Varying a nanobody against a Skermanella DUF6916 protein

The surface this nanobody covers is a set of strands and their adjoining loops on a DUF6916 domain-containing protein from Skermanella. It mixes aromatic and aliphatic side chains with threonines and several basic residues. All structures and outcomes here are computed, so each change in binding is a prediction and not a measurement.

The target sequence, possibly one domain of the protein, is: MTDASPDLLVTENFTPLIGQQFSIIHPEVPAEFTLRLTSTYDPSKGASHPKFRKPLTLLFRGPAEPLLLEGAYDIQTEGFGPVRLHIVPTQTPDREENGMGYHICIN

The starting nanobody is: QVQLQESGGGLVQAGGSLRLSCAASGSNSIILEMDWDRQAPGKQRELVATISVDGYTDYADSVKGRFTISRDNAKNTVYLQMNSLKPEDTAVYYCNAVAVDYDDDISEYWGQGTQVTVSS

This is the structural model for those sequences.
């Protein structure tokens, strides 16, 4: 396992990974449970008004069920990770259609 | 897609308080961020307060300590509590949301604005 330095947890390293499935390395998480990275949002790069100091937000979609509980998990995908990040379920109005949303905020 | 409706504006004496609300509707979008901006006559729009999906908040220097942004996730509504109001706070206040749409595109949405007038 490789700890990611803060310098590696930047928008430019995540944006190419959009669409990839991340696996979770955790004894209580089934091996087939994956999270697909769907979007990156970096408000520091806003066009019309510089945002205040705000975190980079990564959006993922997982299965509609089961729910992954909020916590720190080691995650990886082809060419990236493992890295330990704090994952939080997001309010997901379209959960039944498109799967459960999760976010990771990197400060 | 996401529709924003502001309320709570009005006329208030300097030193007074107002609470603005912004209700978001639009069943298929994930809200990443909600902001309050304001625009005074003859001035450029400025970002006043922000709350991100993880609850991180920040404020313009001119309002720190006086304004508080908060969120009720159950109602999909964000609030701006404005205390110790000054005539300089007079502006139209706009709610803004950044959301992920059903096709994973990130879009920005604006409300119509609500007038806040602080008399001296």
């Amino acid at each position: 396992m490789t700890d990611a330095s803060p310098d590696l947890l930047v928008t430019e390293n995540f944006t190419p990974l959009i669409g990839q499935q991340f696996s979770i390395i955790h004894p209580e998480v089934p091996a087939e449970f994956t999270l697909r990275l769907t979007s990156t949002y970096d408000p520091s790069k806003g066009a019309s008004h510089p945002k205040f100091r705000k975190p980079l937000t990564l959006l993922f979609r997982g299965p509609a069920e089961p729910l992954l509980l909020e916590g720190a998990y080691d995650i990886q995908t082809e060419g990236f990770g493992p890295v330990r990040l704090h994952i939080v379920p997001t309010q997901t109005p379209d959960r039944e259609e498109n799967g459960m949303g999760y976010h990771i905020c990197i400060n | 897609q996401v529709q924003l409706q502001e309320s709570g504006g009005g006329l208030v004496q300097a030193g007074g308080s107002l609470r603005l609300s912004c209700a978001a509707s639009g069943s298929n979008s994930i809200i990443l961020e909600m902001d309050w901006d304001r625009q005074a006559p003859g001035k450029q729009r400025e970002l006043v307060a922000t709350i991100s999906v993880d609850g991180y908040t920040d404020y313009a220097d001119s309002v720190k300590g006086r304004f508080t942004i908060s969120r009720d996730n159950a109602k999909n509504t964000v609030y701006l509590q404005m205390n110790s109001l000054k005539p300089e706070d007079t502006a139209v206040y706009y709610c803004n949301a950044v959301a992920v749409d059903y096709d994973d595109d990130i879009s920005e949405y604006w409300g119509q604005g609500t007038q806040v007038t602080v008399s001296s």

Numbering runs sequentially along each chain and follows no antibody scheme. Replacements are always in the binder, and each variant is built on and compared with the incumbent, the best design so far.

The first variant is E33W, in CDR1. The glutamate hydrogen-bonds to and rests against target Y41, and forms a salt bridge with target K51. The variant is predicted to bind more weakly. Tryptophan lies against the target's Y41, K54 and P55 but makes neither polar link, and the added surface probably does not repay that loss.

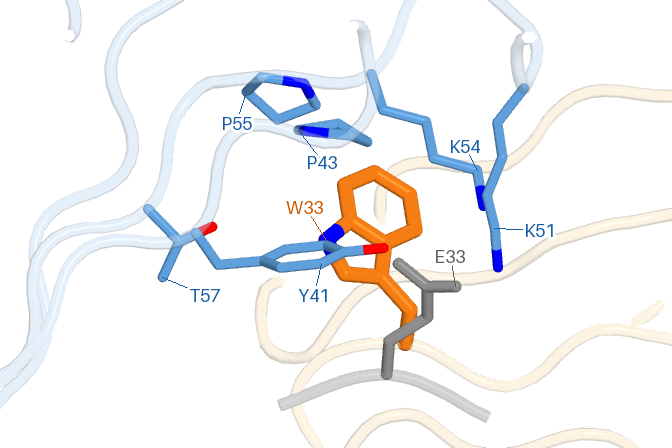
E33W near target Y41, K51, K54 and P55, with the old side chain in gray, the new one in orange and target residues in blue. The close-ups each come from a single predicted structure, whose polar contacts are dashed; the discussion ignores those that don't recur across predictions.

V53A shortens a CDR2 side chain that sits against target H103. The predicted effect is negative. Alanine only grazes the target's H103 and C105, and binder E33, D35 and L47 lose contact with target K51. A lone methyl group may be too small to fill this spot.

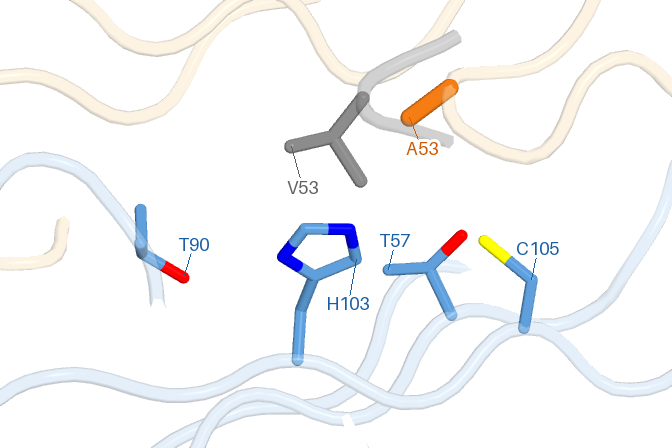
V53A beside target T57, T90, H103 and C105.

D54M and V98W are tried together. In CDR2, D54 touches target C105, and in CDR3, V98 touches target Y41. This is expected to be a far weaker binder. The model cannot place the nanobody with confidence, so there are no new contacts to read. Either larger side chain could be crowding the interface.

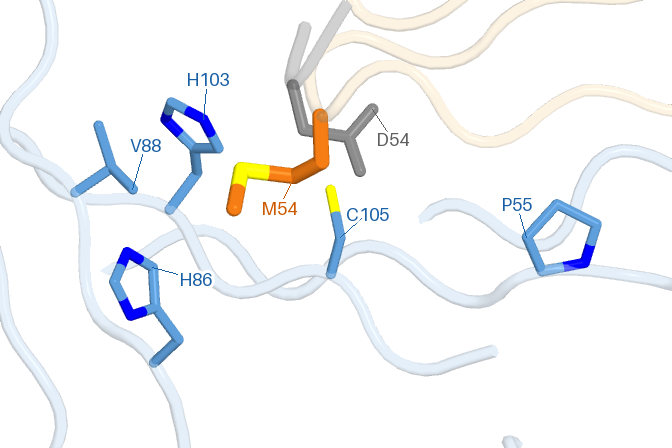
D54M with target P55, H103 and C105.

I106L exchanges a CDR3 isoleucine, which lies against target S39 and Y41, for its isomer. Predicted binding is about the same, and the starting design remains the incumbent. Leucine keeps the Y41 contact, while binder L32 leaves target L59 and binder D58 leaves target F52. The position appears to tolerate a different hydrocarbon shape.

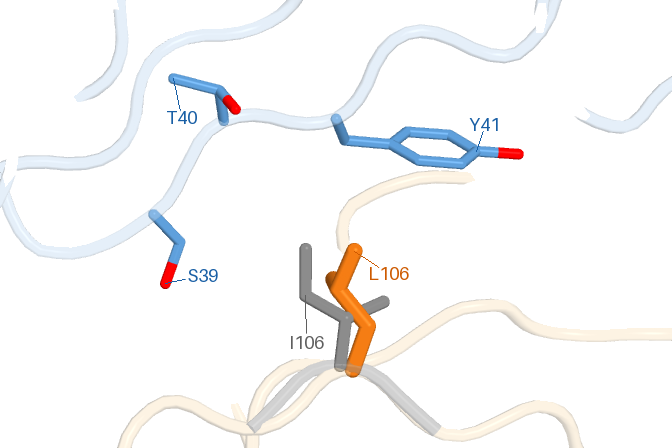
I106L alongside target S39, T40 and Y41.

The next variant combines D35N, at a CDR1 aspartate that forms a salt bridge with target K51, and V53Y, at the valine against target H103. It is predicted to bind more weakly. Asparagine has no lasting target contact, whereas tyrosine meets the target's T90 and H103 and hydrogen-bonds to the backbone of its Q91. The lost charge pair may outweigh these gains, or the ring may fit poorly.

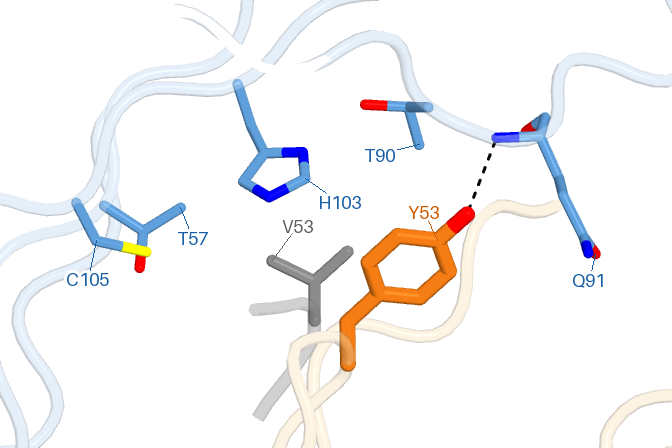
V53Y among target T90, Q91, H103 and C105.

D54N turns the aspartate against target C105 into a neutral amide of similar size. The variant is predicted to bind more tightly and becomes the incumbent. Asparagine still touches C105, binder S52 now meets target P55, and binder D58 hydrogen-bonds to the backbone of target R53. A neutral group is plausibly cheaper to bury here than a carboxylate. Binder E33, D35 and L47 again lose target K51, so that loss alone need not weaken predicted binding.

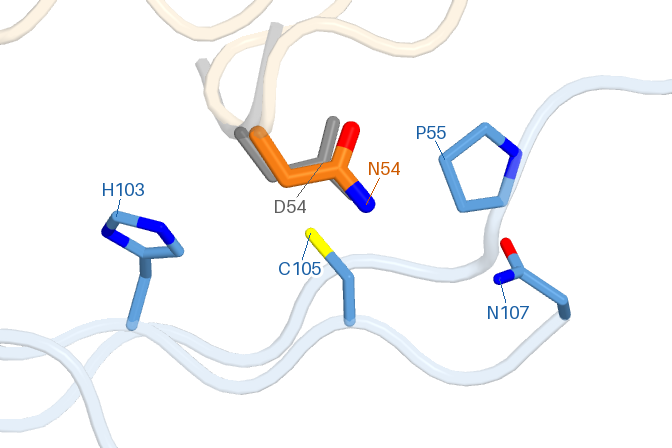
D54N near target P55, H103, C105 and N107.

I30T and D104E follow. In the incumbent, CDR1 residue I30 only brushes target T90 and its surroundings. CDR3 residue D104 pairs with target R36, touches target T38 and makes a backbone hydrogen bond to target S39. The predicted effect is neutral, and neither replacement is kept. Threonine rests on T90 and hydrogen-bonds to the backbone of target Q91, while glutamate reproduces the aspartate's contacts. The new hydrogen bond may merely replace one made with water.

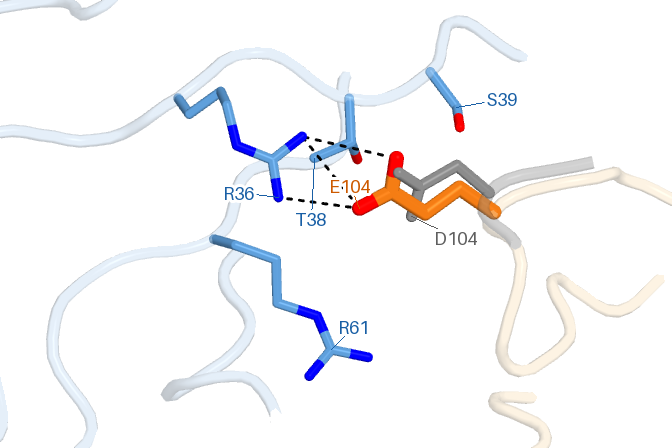
D104E with target R36, T38, S39 and R61.

S52M and V53H alter neighbors in CDR2, where the serine touches target P55 and the valine target H103. The result is expected to be a weaker binder. Methionine extends across the target's Y41, P43, K54 and P55, and histidine stays against H103. Binder D104 gains a salt bridge with target R61, but binder D58 loses its bond to the target R53 backbone. The extra bulk may unsettle the loop, though neither replacement can be singled out.

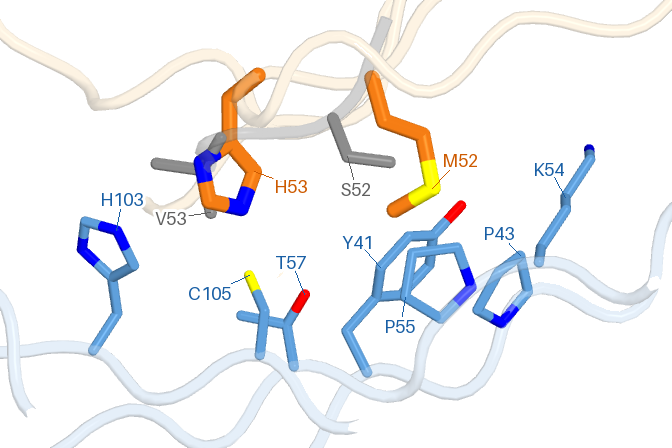
S52M and V53H facing target Y41, P43, K54, P55 and H103.

I30V trims the isoleucine that skims target T90, and V98R replaces the valine against target Y41. The predicted effect is negative. The new valine rests on T90, arginine keeps the Y41 contact, and binder D104 again pairs with target R61. These contacts do not explain the decline, although a long cation may be ill suited to a surface already carrying lysines.

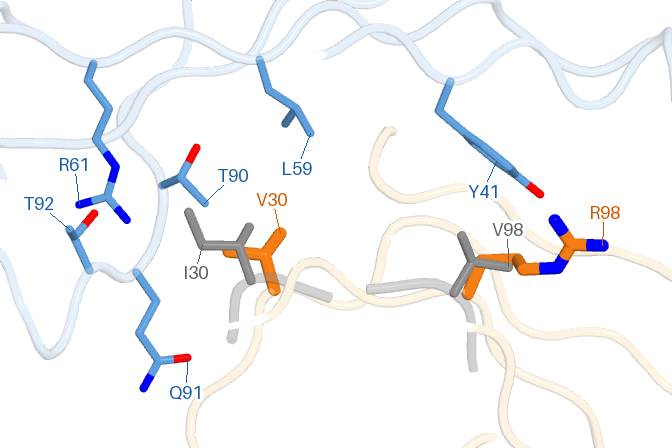
I30V and V98R with target Y41, L59, R61 and T90.

V53I lengthens the side chain against target H103, and Y102E replaces a CDR3 tyrosine that has no consistent target contact. This variant is expected to be a stronger binder, and both replacements join D54N in the incumbent. Isoleucine still lies against H103, while glutamate sits close to the like charges of target D94 and E97. That proximity seems unlikely to help, so better filling at position 53 is the more plausible explanation, but the pair is not separated.

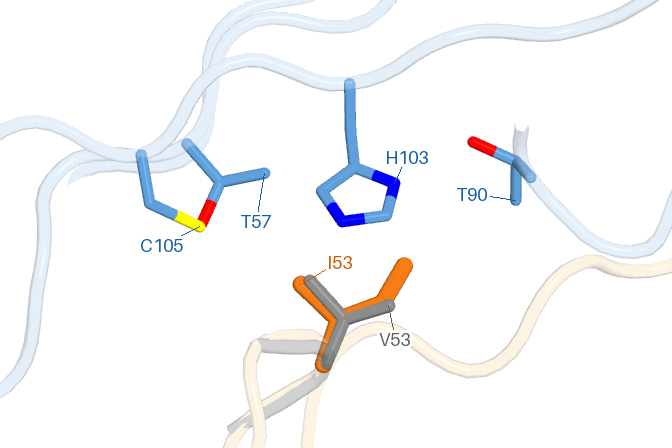
V53I beside target T57, T90, H103 and C105.

Y59T changes a CDR2 tyrosine that scarcely reaches target F52, and V98Y changes the valine against target Y41. The pair is predicted to bind more weakly. Threonine is just as peripheral, and the new tyrosine still touches Y41. Every variant enlarging residue 98 has now fared worse, which suggests limited room, though each also carries another replacement.

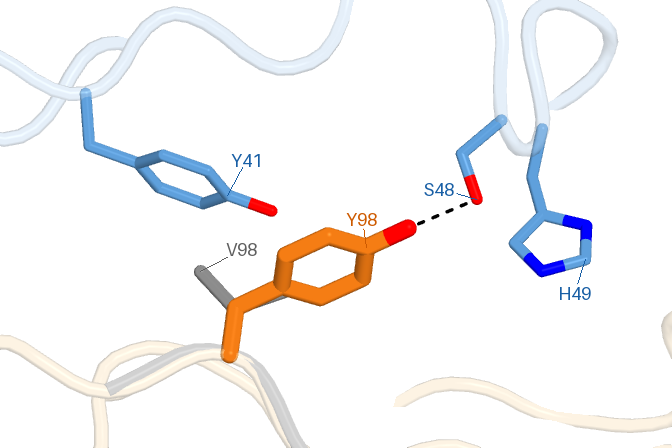
V98Y near target Y41, S48 and H49.

D58L and Y59W both face target F52, which the CDR2 aspartate touches and the tyrosine only grazes. The predicted effect is strongly negative. Leucine keeps the F52 contact, but tryptophan makes no stable one. Binder S52 loses target P55, and binder Y56 loses both its contact with target R53 and its hydrogen bond to that residue's backbone. One or both replacements probably disturb how CDR2 lies along this target loop.

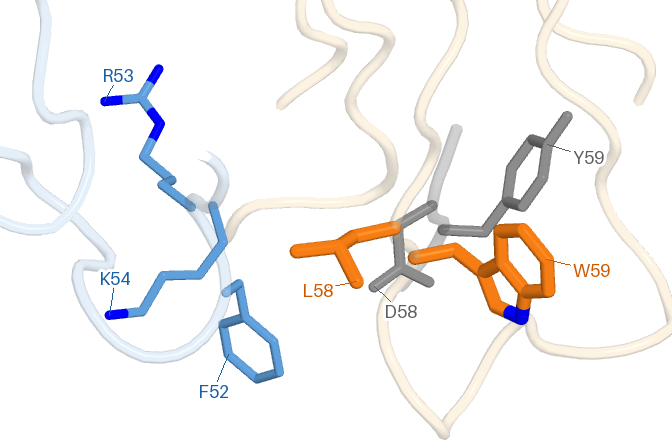
D58L and Y59W next to target F52, R53 and K54.

I106T puts a smaller, hydroxyl-bearing side chain in place of the isoleucine against target Y41. It is predicted to bind far more weakly. Threonine still touches Y41, but the nanobody shifts. Binder N28, I30 and I31 pick up contacts with target D94, R61 and Q91, respectively. Meanwhile binder E33 stops resting on Y41, binder L47 leaves target F52, and binder D35 loses a salt bridge it had with target K54. Since leucine was tolerated, a nonpolar group here may help hold the binder's orientation.

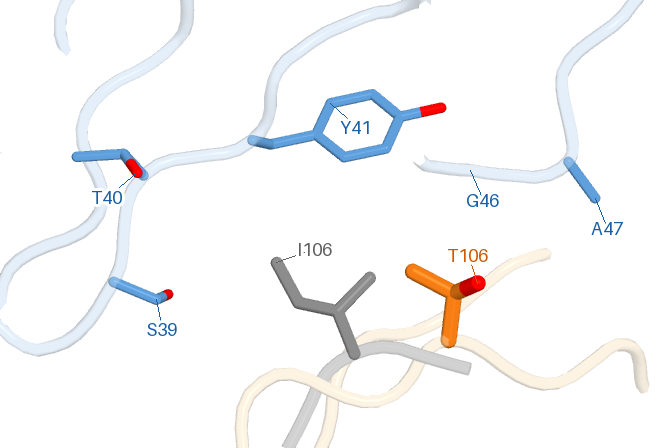
I106T with target S39, T40, Y41, G46 and A47.

N28G removes a CDR1 side chain that touches target D94, and I106V shortens the isoleucine against target Y41. Predicted binding is essentially unchanged, so the incumbent stands. Glycine has no regular contact, and valine only skims target S39, T40 and Y41. Valine is about the size of threonine, which points to polarity as the trouble with I106T, unless N28G is masking a cost.

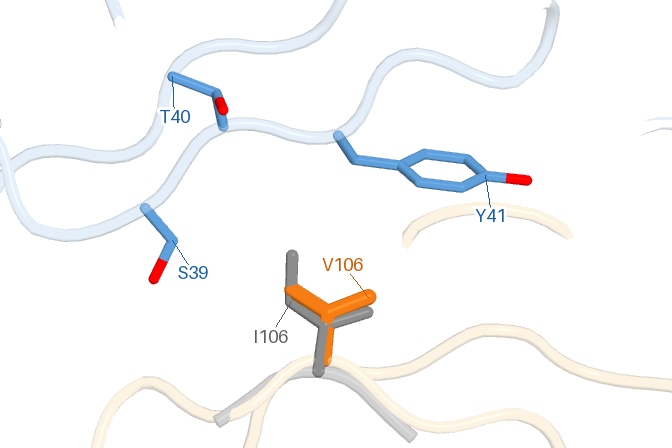
I106V alongside target S39, T40 and Y41.

I30V returns, this time with T50Q. The isoleucine now rests on target T90, and the CDR2 threonine touches target F52 and K54. The predicted effect is positive, and both replacements enter the incumbent. Valine keeps the T90 contact, while glutamine stays against F52 and hydrogen-bonds to the backbone of K54. Binder E33 and D35 switch their salt bridges from target K54 back to target K51, which binder L47 also touches again. The amide's longer reach may settle this loop, although a contribution from I30V cannot be excluded.

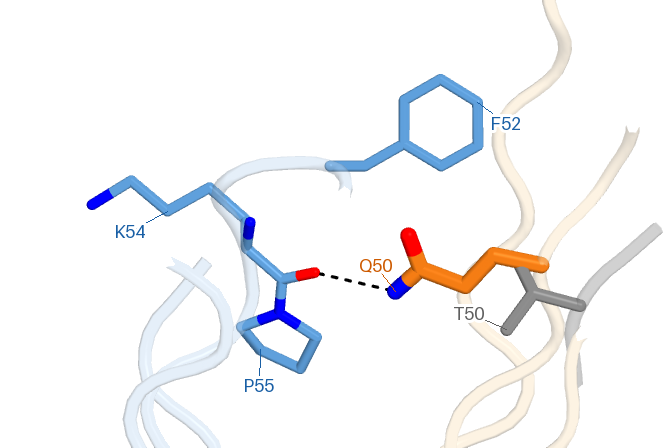
T50Q against target F52, K54 and P55.

Y59L replaces the tyrosine at the fringe of target F52. Predicted binding stays about level, and the replacement is not kept. Leucine likewise makes only glancing contact, so the aromatic ring appears to contribute little to the interface.

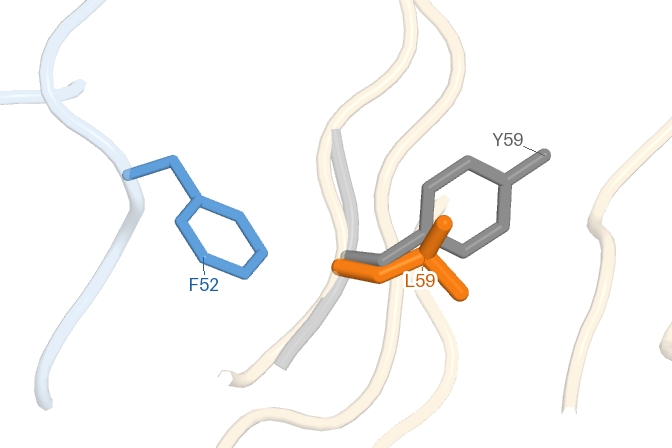
Y59L near target F52.

The best design overall carries I30V, T50Q, V53I, D54N and Y102E. It is predicted to bind far more tightly than the starting nanobody, with a confidently modelled interface.

Its sequence is: QVQLQESGGGLVQAGGSLRLSCAASGSNSVILEMDWDRQAPGKQRELVAQISINGYTDYADSVKGRFTISRDNAKNTVYLQMNSLKPEDTAVYYCNAVAVDEDDDISEYWGQGTQVTVSS

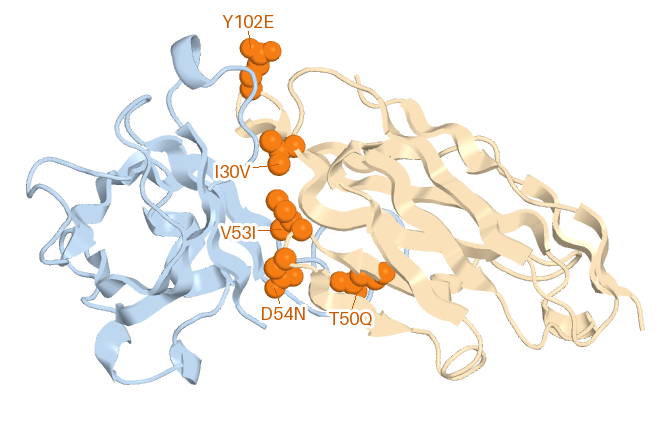
The whole final complex, with the target in pale blue, the binder in pale orange and side chains that differ from the start as orange spheres.

The predictions favor a binder that surrounds target Y41 with aliphatic side chains at positions 32, 98 and 106, together with a hydrogen bond from E33. Binder L32 and V100 also cover target L59, V30 rests on target T90, and D104 meets target T38 and S39. The target's H49 to P55 loop is matched by mixed chemistry. Binder E33, D35 and E108 pair with its K51, binder D37 and E108 hydrogen-bond to its H49, and binder L47, Q50 and D58 lie against its F52, with Q50 also bonding to the backbone of its K54. Several of these positions were never varied, so their roles rest on the modelled structure alone.

Against target H103, the predictions favor a medium, branched hydrocarbon at binder position 53. Beside target C105 they favor a neutral amide at position 54, which in the final model also hydrogen-bonds to target N107. The clearest things to avoid are threonine at binder position 106, alanine at 53 and tryptophan in place of E33. Paired replacements also caution against long or bulky side chains at 52 and 98, rings at 53, removing the charge at 35, and combining D58L with Y59W.